Mutating an antibody Fv against Cx9C motif-containing protein 4

The target is Cx9C motif-containing protein 4 from Sauria: MSFSLNMSQKDPCQKQACEIQKCLQANNYMESKCEAVLREMRKCCARYPEGRSICCSGFEKEEREKRKAASEGIPPPPQ

The starting Fv, numbered sequentially along each chain: VH: QVQLVQSGAEVKKPGASVKVSCKAFGYSFSFRDMHWVRQAPGQGLEWVGWILPMLNLINYAQKFQGRVTMTRDTSISTAYMELSRLRSDDTAVYYCARRGSGETPRVIWGQGTMVTVSS VL: DIQMTQSPSSVSASVGDRVTIACRASESISIQFNWYQQRPGKAPQLLIYAASKLQSGVPSRFSGSGSGTDFTLTINSLQPEDFATYYCQQEHDNTVTFGGGTKLEIK

Predicted starting complex, target first:
Amino acid sequence: MSFSLNMSQKDPCQKQACEIQKCLQANNYMESKCEAVLREMRKCCARYPEGRSICCSGFEKEEREKRKAASEGIPPPPQ
Amino acid sequence: QVQLVQSGAEVKKPGASVKVSCKAFGYSFSFRDMHWVRQAPGQGLEWVGWILPMLNLINYAQKFQGRVTMTRDTSISTAYMELSRLRSDDTAVYYCARRGSGETPRVIWGQGTMVTVSS
Amino acid sequence: DIQMTQSPSSVSASVGDRVTIACRASESISIQFNWYQQRPGKAPQLLIYAASKLQSGVPSRFSGSGSGTDFTLTINSLQPEDFATYYCQQEHDNTVTFGGGTKLEIK
């Protein structure tokens, strides 16, 4: 799978981001079926902290918001 | 329950830029690719591109490469499409749409935003 | 980008007629192919997905067939509400291309 990123063709975690999109599309956007690729994304993002990857900045923000919502008992939105 | 609400109509001169917004309700905005599709008056549908908000992952149709920029603000569940160096043939209704998937393949469309480029 | 060639561009038909609309992809797209119906002034609505599967609420007089490069939409026994414009659409390799459309008009 090939993605064209007009803002950054050199995002250091673009490969992992593409694998997440492929997995989500193939699995009806069920995150639970995509844990392996999400784990690989977390590993990549650990190497590129603090805005060094645009994909990681968005990904890590959403991971934090999900954990916060879960700890407050807010149900997830429909998929 | 799932709904996409777009910004209002725009009138622009050739050479200007336009930025259309699309606010999402009722689904996991960040984890679903959002598409932009346009339709000139009396013409067919033309895909502009998509963005996956969580990853800021973007794919543009070749025709729009270099003139379109897609962005998002996940804190307000809003996607944006900006088209620059407008020409009269960019006059169209611009739709945002959430792609369907396997078991529930329903595509959700915004109401459309008319962009008129008058010379 | 994958090109989608849709034919015919328009059809004039009567209630009760059978209509067939064709679409051809410039390369194989397997069954990553959909049909949309659009009424004047409205956004398009999904009619058939995965080449042949009817979306919920779509009458059985609609059918889709094909795989690879050649796809067909058939409407059996046209009803007054079927007079609209129809678009084919590919979604292979995370790109999207629409066909040029087929305007179905009442004779």

All structures and effects here come from comparing computed models, not from measurement.

1. The mutant is heavy Trp50Ser + Leu57Ile. Trp50 rests against target Phe3 and Gln21, and Leu57 touches both, along with Ala17 and Cys18. The predicted consequence is that binding holds, and the starting design remains the reference. Neither new residue keeps a steady contact, and the pose shifts. Heavy Tyr27 now meets target Glu65 and Lys66, and the heavy Phe29 backbone bonds to target Glu62, which may offset the losses.

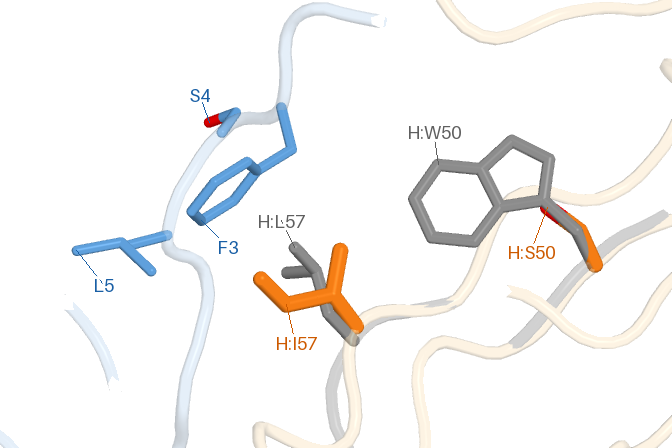
Heavy Trp50Ser + Leu57Ile near target Phe3, Ser4 and Leu5, with old side chains gray, new ones orange and target residues blue. Only one of the repeated predictions is pictured each time, with dashes for its possible hydrogen bonds; the description keeps to bonds found in a majority of the models.

2. In heavy Gly26Pro + Leu55Val + Arg99Lys, the original Leu55 lies against target Ala17, Ile20 and Phe59, while Gly26 and Arg99 only graze target Pro78 and Gln25, respectively. The mutations yield a binder predicted to match the reference, and are not kept. Pro26 meets target Pro78, Lys99 reaches target Tyr29, and Val55 trades target Ile20 for Met41. This hydrophobic patch seems to tolerate a smaller aliphatic side chain.

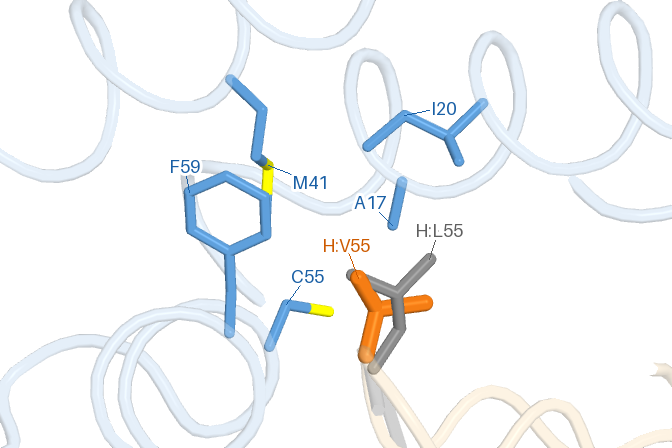
Heavy Leu55Val among target Ala17, Ile20, Met41, Cys55 and Phe59.

3. Next is heavy Tyr27Asn + Phe31Trp + Ile58Gly. Phe31, in CDR-H1, touches target Glu31 and Lys66; Tyr27 skims target Pro77 and Pro78, and Ile58 skims target Ser4 and Met7. Computed binding strength is higher than for the reference, which this mutant replaces. Trp31 reaches target Ile20, Leu38 and Phe59 while keeping Glu31, Gly58 forms a backbone hydrogen bond with target Ser8, and Asn27 has no steady partner. The heavy Gly102 and Glu103 backbones also bond to target Asn28. The larger indole plausibly buries more nonpolar surface on the target helices, though its share of the gain is not isolated.

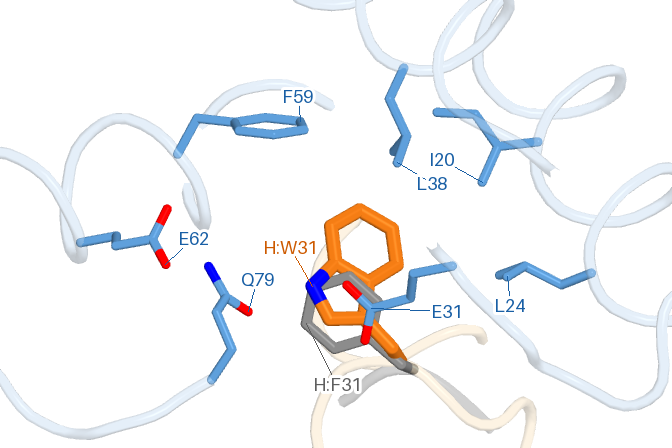
Heavy Phe31Trp with target Ile20, Leu24, Glu31, Leu38 and Phe59.

4. Heavy Leu57Thr + Arg99Ser is combined with light Asp93Leu. Leu57 now contacts target Met7, Ala17 and Cys55, Arg99 lies on target Tyr29, and Asp93 forms a salt bridge with target Lys22. With these mutations, the Fv is expected to bind far less avidly. In a shifted pose, Ser99 still touches target Tyr29, but Thr57 only brushes target Phe3 and Ser4, and Leu93 finds no partner. Losing a hydrophobic contact and a charge pair together probably contributes.

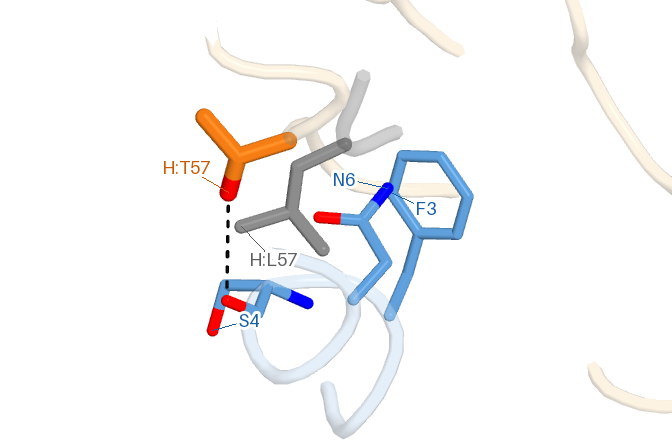
Heavy Leu57Thr near target Phe3, Ser4 and Asn6, with the old binder overlaid on the new pose.

5. Heavy Arg32Gln + Glu103Gly replaces an arginine that lies against target Tyr29 and a CDR-H3 glutamate whose backbone bonds to target Asn28. Predicted engagement of the target wanes sharply. The Fv cannot be placed reliably, so there are no contacts to explain the drop. Arginine may suit the tyrosine ring better than glutamine, and glycine may loosen the loop.

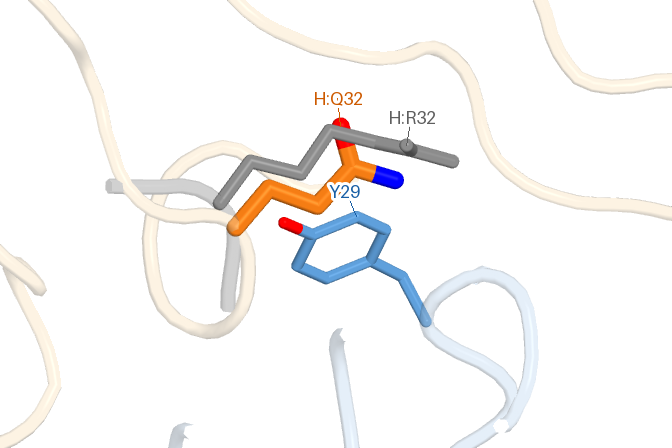
Heavy Arg32Gln beside target Tyr29.

6. Heavy Trp50Gln + Met54Val comes with light Thr95Asn. Trp50 touches target Gln21, and Thr95 grazes target Ser4. Met54 sits against target Gly58, Phe59 and Glu62, with a backbone hydrogen bond to that glycine. Modelled binding worsens greatly, and no dependable pose emerges. Since mutant 1 tolerates the loss of Trp50, one suspect is the β-branched Val54, which might disturb the backbone pairing, but the cause is unresolved.

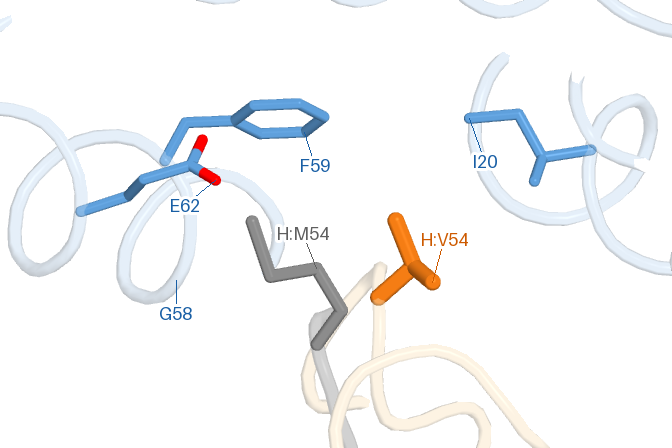
Heavy Met54Val, overlaid on the reference pose, with target Ile20, Gly58, Phe59 and Glu62.

7. Heavy Arg32Ser + Arg99Gln changes two arginines that both lean on target Tyr29. The consequence for binding is a predicted worsening. Gln99 keeps that contact, but Ser32 hardly reaches it. The pose shifts, and light Glu91, Asp93 and Asn94 lose interactions with target Gln25, Lys22 and Cys18, respectively. Long, positive side chains around the tyrosine may help orient the Fv so that both chains engage.

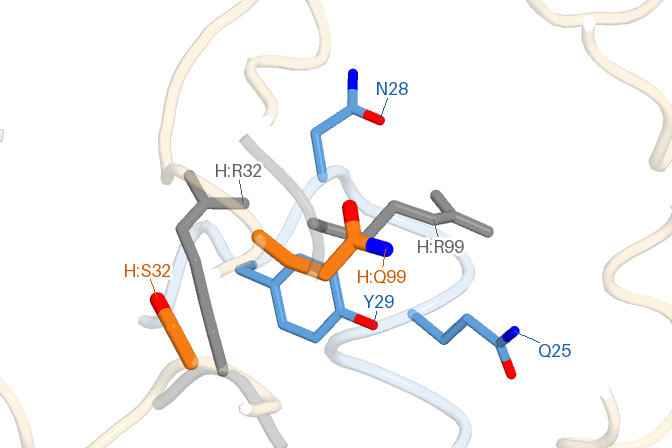
Heavy Arg32Ser + Arg99Gln with target Gln25, Asn28 and Tyr29.

8. Heavy Asn56Asp + Arg99Gly is paired with light Glu91Met. Asn56 touches target Ile54, Arg99 touches target Tyr29, and Glu91 rests on target Gln25, bonding to it through the backbone. These mutations yield a much looser binder in the prediction. Met91 contacts target Gln25 and Tyr29, but Asp56 disengages and Gly99 scarcely meets the tyrosine. The shifted pose also loses the bonds to target Asn28 and the salt bridge to target Lys22. A charge beside nonpolar isoleucine and the missing side chain at heavy 99 are both plausible costs.

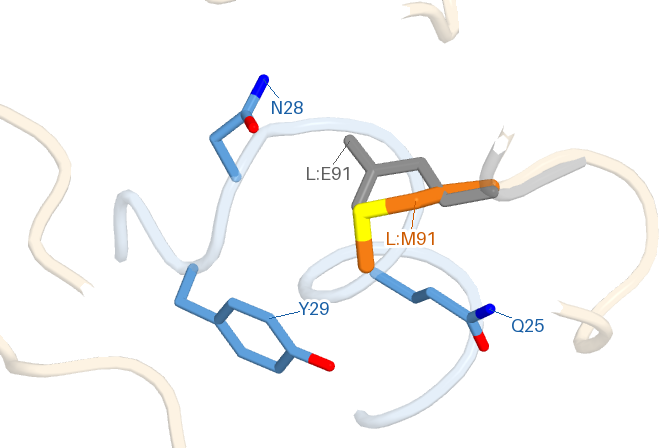
Light Glu91Met with target Gln25, Asn28 and Tyr29, the old binder overlaid on the new pose.

9. Heavy Arg32Thr + Asp33Lys joins light Glu91Asp. Asp33 hydrogen-bonds to target Gln21 and Tyr29, while Arg32 and Glu91 contact target Tyr29 and Gln25, respectively. Predicted binding strength is lower than for the reference. Thr32 and Lys33 both stay on the tyrosine, but Lys33 lacks the bond to target Gln21, and the shorter Asp91 only grazes target Gln25. The pose moves and CDR-H3 loses its bonds to target Asn28. Lysine may be ill suited to bridging the two partners that a compact carboxylate holds.

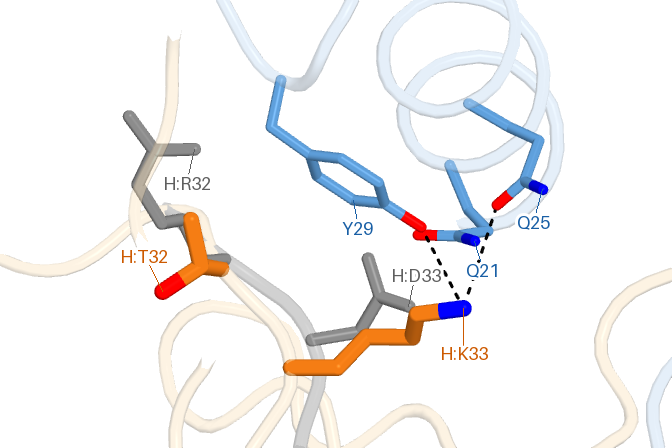
Heavy Arg32Thr + Asp33Lys with target Gln21, Gln25 and Tyr29.

10. Heavy Leu52Gly + Leu57Val shortens two CDR-H2 leucines, the first resting on target Gln21 and the second on target Met7, Ala17 and Cys55. With this pair, the Fv is predicted to bind much less avidly. It adopts a different pose, where Gly52 has no steady contact and Val57 meets target Ser4. Isoleucine, threonine and valine at heavy 57 all accompany a moved pose, suggesting that leucine's shape helps seat the loop, although mutant 1 moves without a predicted penalty.

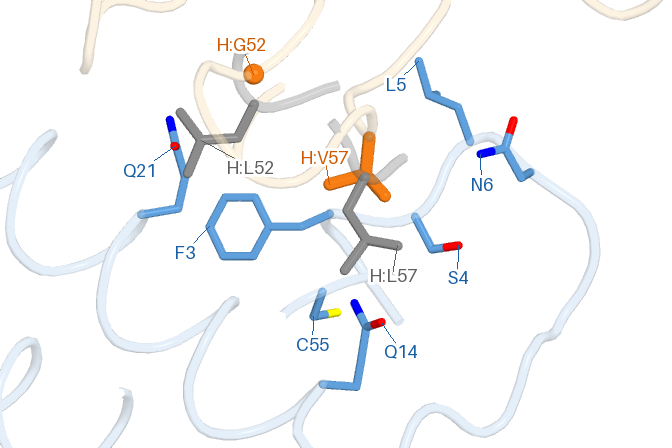
Heavy Leu52Gly + Leu57Val with target residues including Phe3, Ser4, Gln21 and Cys55.

11. The mutations are heavy Asp33Phe + Glu103Tyr + Pro105Ser. Asp33 bridges target Gln21 and Tyr29, the Glu103 backbone bonds to target Asn28, and Pro105 lightly touches that same asparagine. Computed engagement falls steeply, leaving no trustworthy pose to inspect. Phenylalanine cannot reproduce aspartate's side-chain hydrogen bonds, and losing proline may relax CDR-H3, but neither explanation is tested alone.

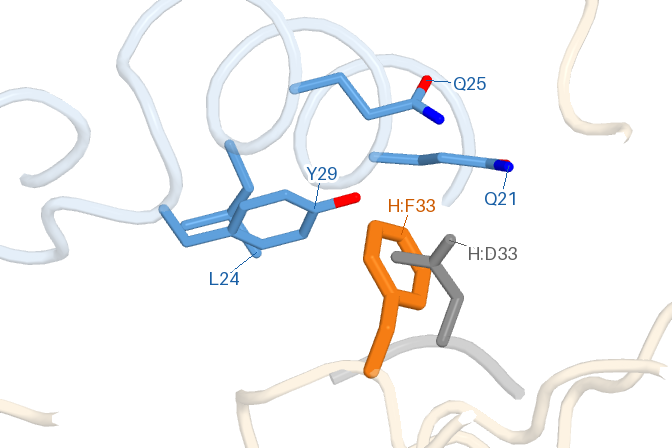
Heavy Asp33Phe with target Gln21, Leu24, Gln25 and Tyr29.

12. Heavy Met54Leu + Gly58Ile alters the methionine lying on target Gly58, Phe59 and Glu62, and the glycine whose backbone pairs with target Ser8. Predicted binding improves, and this mutant becomes the reference. Leu54 keeps target Phe59 and Glu62, and its backbone bond moves to Phe59. Ile58, the starting residue restored, rests against target Ser8. Nearby, heavy Leu55 gains target Cys55 and heavy Leu57 gains target Cys18, while heavy Ser101 bonds to the target Gln79 backbone. CDR-H2 appears to seat more snugly, though either mutation could be responsible.

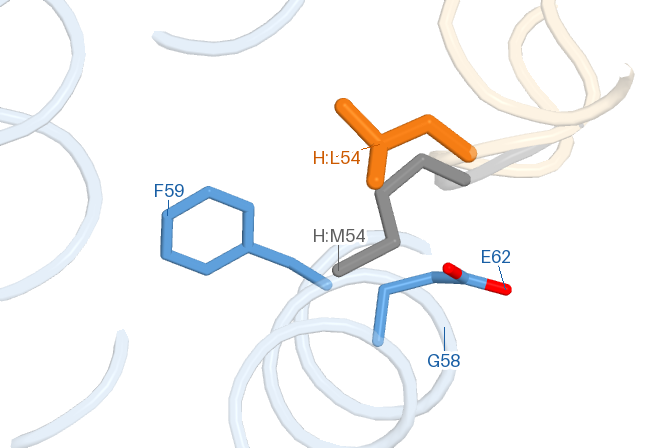
Heavy Met54Leu against target Gly58, Phe59 and Glu62.

13. In heavy Ser30Arg + Asn59Thr, the outgoing serine hydrogen-bonds to target Glu62 and the asparagine touches target Met7. The modelled consequence is that binding worsens. Arg30 forms salt bridges with target Glu62 and Glu65, yet Thr59 only skims target Phe3, and heavy Leu54 loses both its packing and its backbone bond with target Phe59. The new charge pairs apparently do not repay what is lost around CDR-H2.

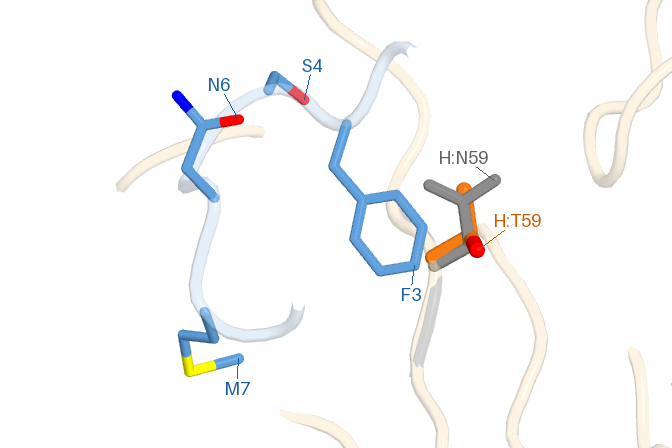
Heavy Asn59Thr near target Phe3, Ser4, Asn6 and Met7.

14. Heavy Thr104Asn + Arg106Ile falls in CDR-H3, where Thr104 grazes target Asn28 and Arg106 has no steady target partner. The pair yields a binder predicted to be looser. Neither new residue holds the target, but the pose shifts, and heavy Asp33 loses its bond to target Gln21 and its packing there and on Tyr29. Direct contacts do not explain this; the effect may pass through loop shape.

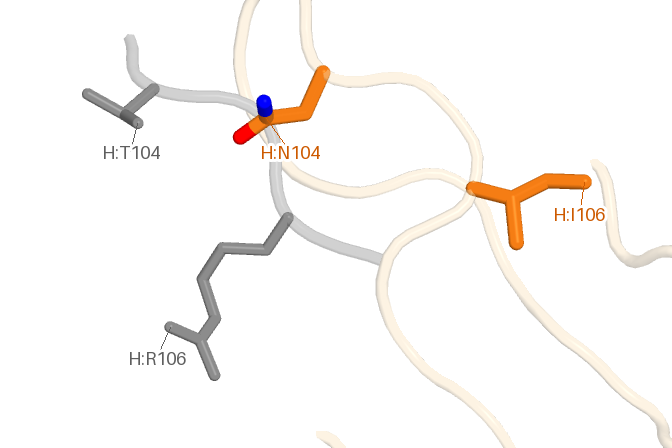
Heavy Thr104Asn + Arg106Ile, with the old binder overlaid on the new pose and no target residue close enough to draw.

15. Heavy Asp33Ser + Arg99Thr replaces the aspartate that bonds to and rests against target Gln21 and Tyr29, and an arginine on that same tyrosine. Computed binding strength is far lower than for the reference. Ser33 keeps both hydrogen bonds without the packing, and Thr99 still touches the tyrosine. Heavy Trp31 gains contacts, but heavy Leu54 releases target Phe59 and heavy Leu55 releases target Ile20. The hydrogen bonds alone seem insufficient, so size or charge at these positions probably matters too.

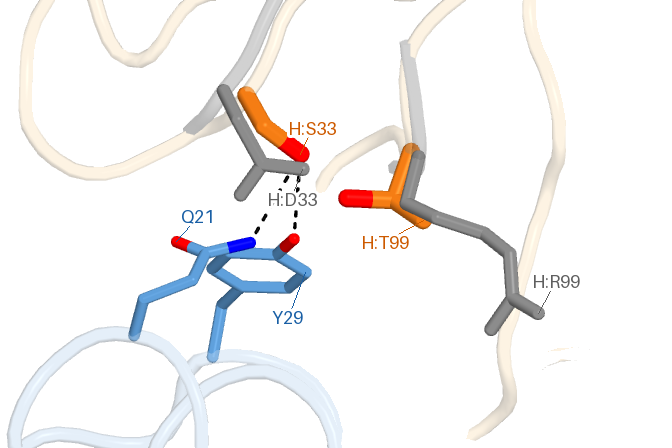
Heavy Asp33Ser + Arg99Thr with target Gln21 and Tyr29.

The best design is mutant 12, which differs from the start by heavy Tyr27Asn + Phe31Trp + Met54Leu. It is predicted to bind far better than the starting Fv, with moderate confidence in the modelled interface.

Its sequence: VH: QVQLVQSGAEVKKPGASVKVSCKAFGNSFSWRDMHWVRQAPGQGLEWVGWILPLLNLINYAQKFQGRVTMTRDTSISTAYMELSRLRSDDTAVYYCARRGSGETPRVIWGQGTMVTVSS VL: DIQMTQSPSSVSASVGDRVTIACRASESISIQFNWYQQRPGKAPQLLIYAASKLQSGVPSRFSGSGSGTDFTLTINSLQPEDFATYYCQQEHDNTVTFGGGTKLEIK

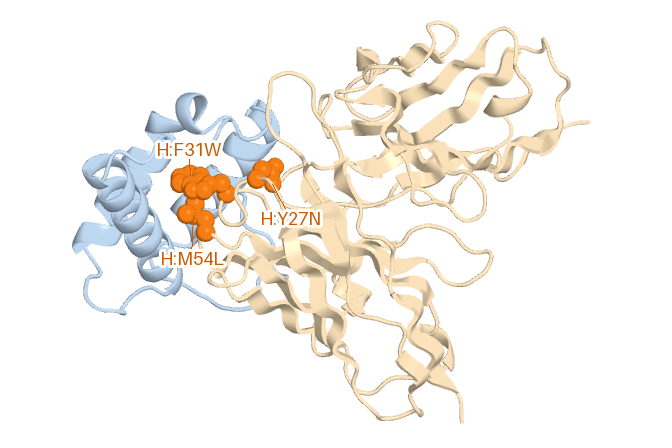
The final complex, with the target pale blue, the binder pale orange and side chains that differ from the start as orange spheres.

The predictions favor a binder that covers the target's helices with hydrophobic side chains. Tryptophan at heavy 31 lies against target Leu24, Glu31, Leu38 and Lys66, while leucines at heavy 54, 55 and 57 together cover target Met7, Ala17, Cys18, Ile20, Cys55 and Phe59. They also favor a polar grip beside this patch: aspartate at heavy 33 between target Gln21 and Tyr29, long positive side chains at heavy 32 and 99 on that tyrosine, and CDR-H3 backbone bonded to target Asn28. Light Glu91 and Asp93 add contacts with target Gln25 and Lys22.

The predictions argue against shrinking heavy 52 and 57, replacing heavy Asp33, removing the charge at heavy 32 or 99, and altering heavy 103 to 106, even where the loop makes little contact. An added salt bridge is not favored when CDR-H2 packing is lost with it. Because every mutant combines mutations, these preferences for individual positions remain inferences.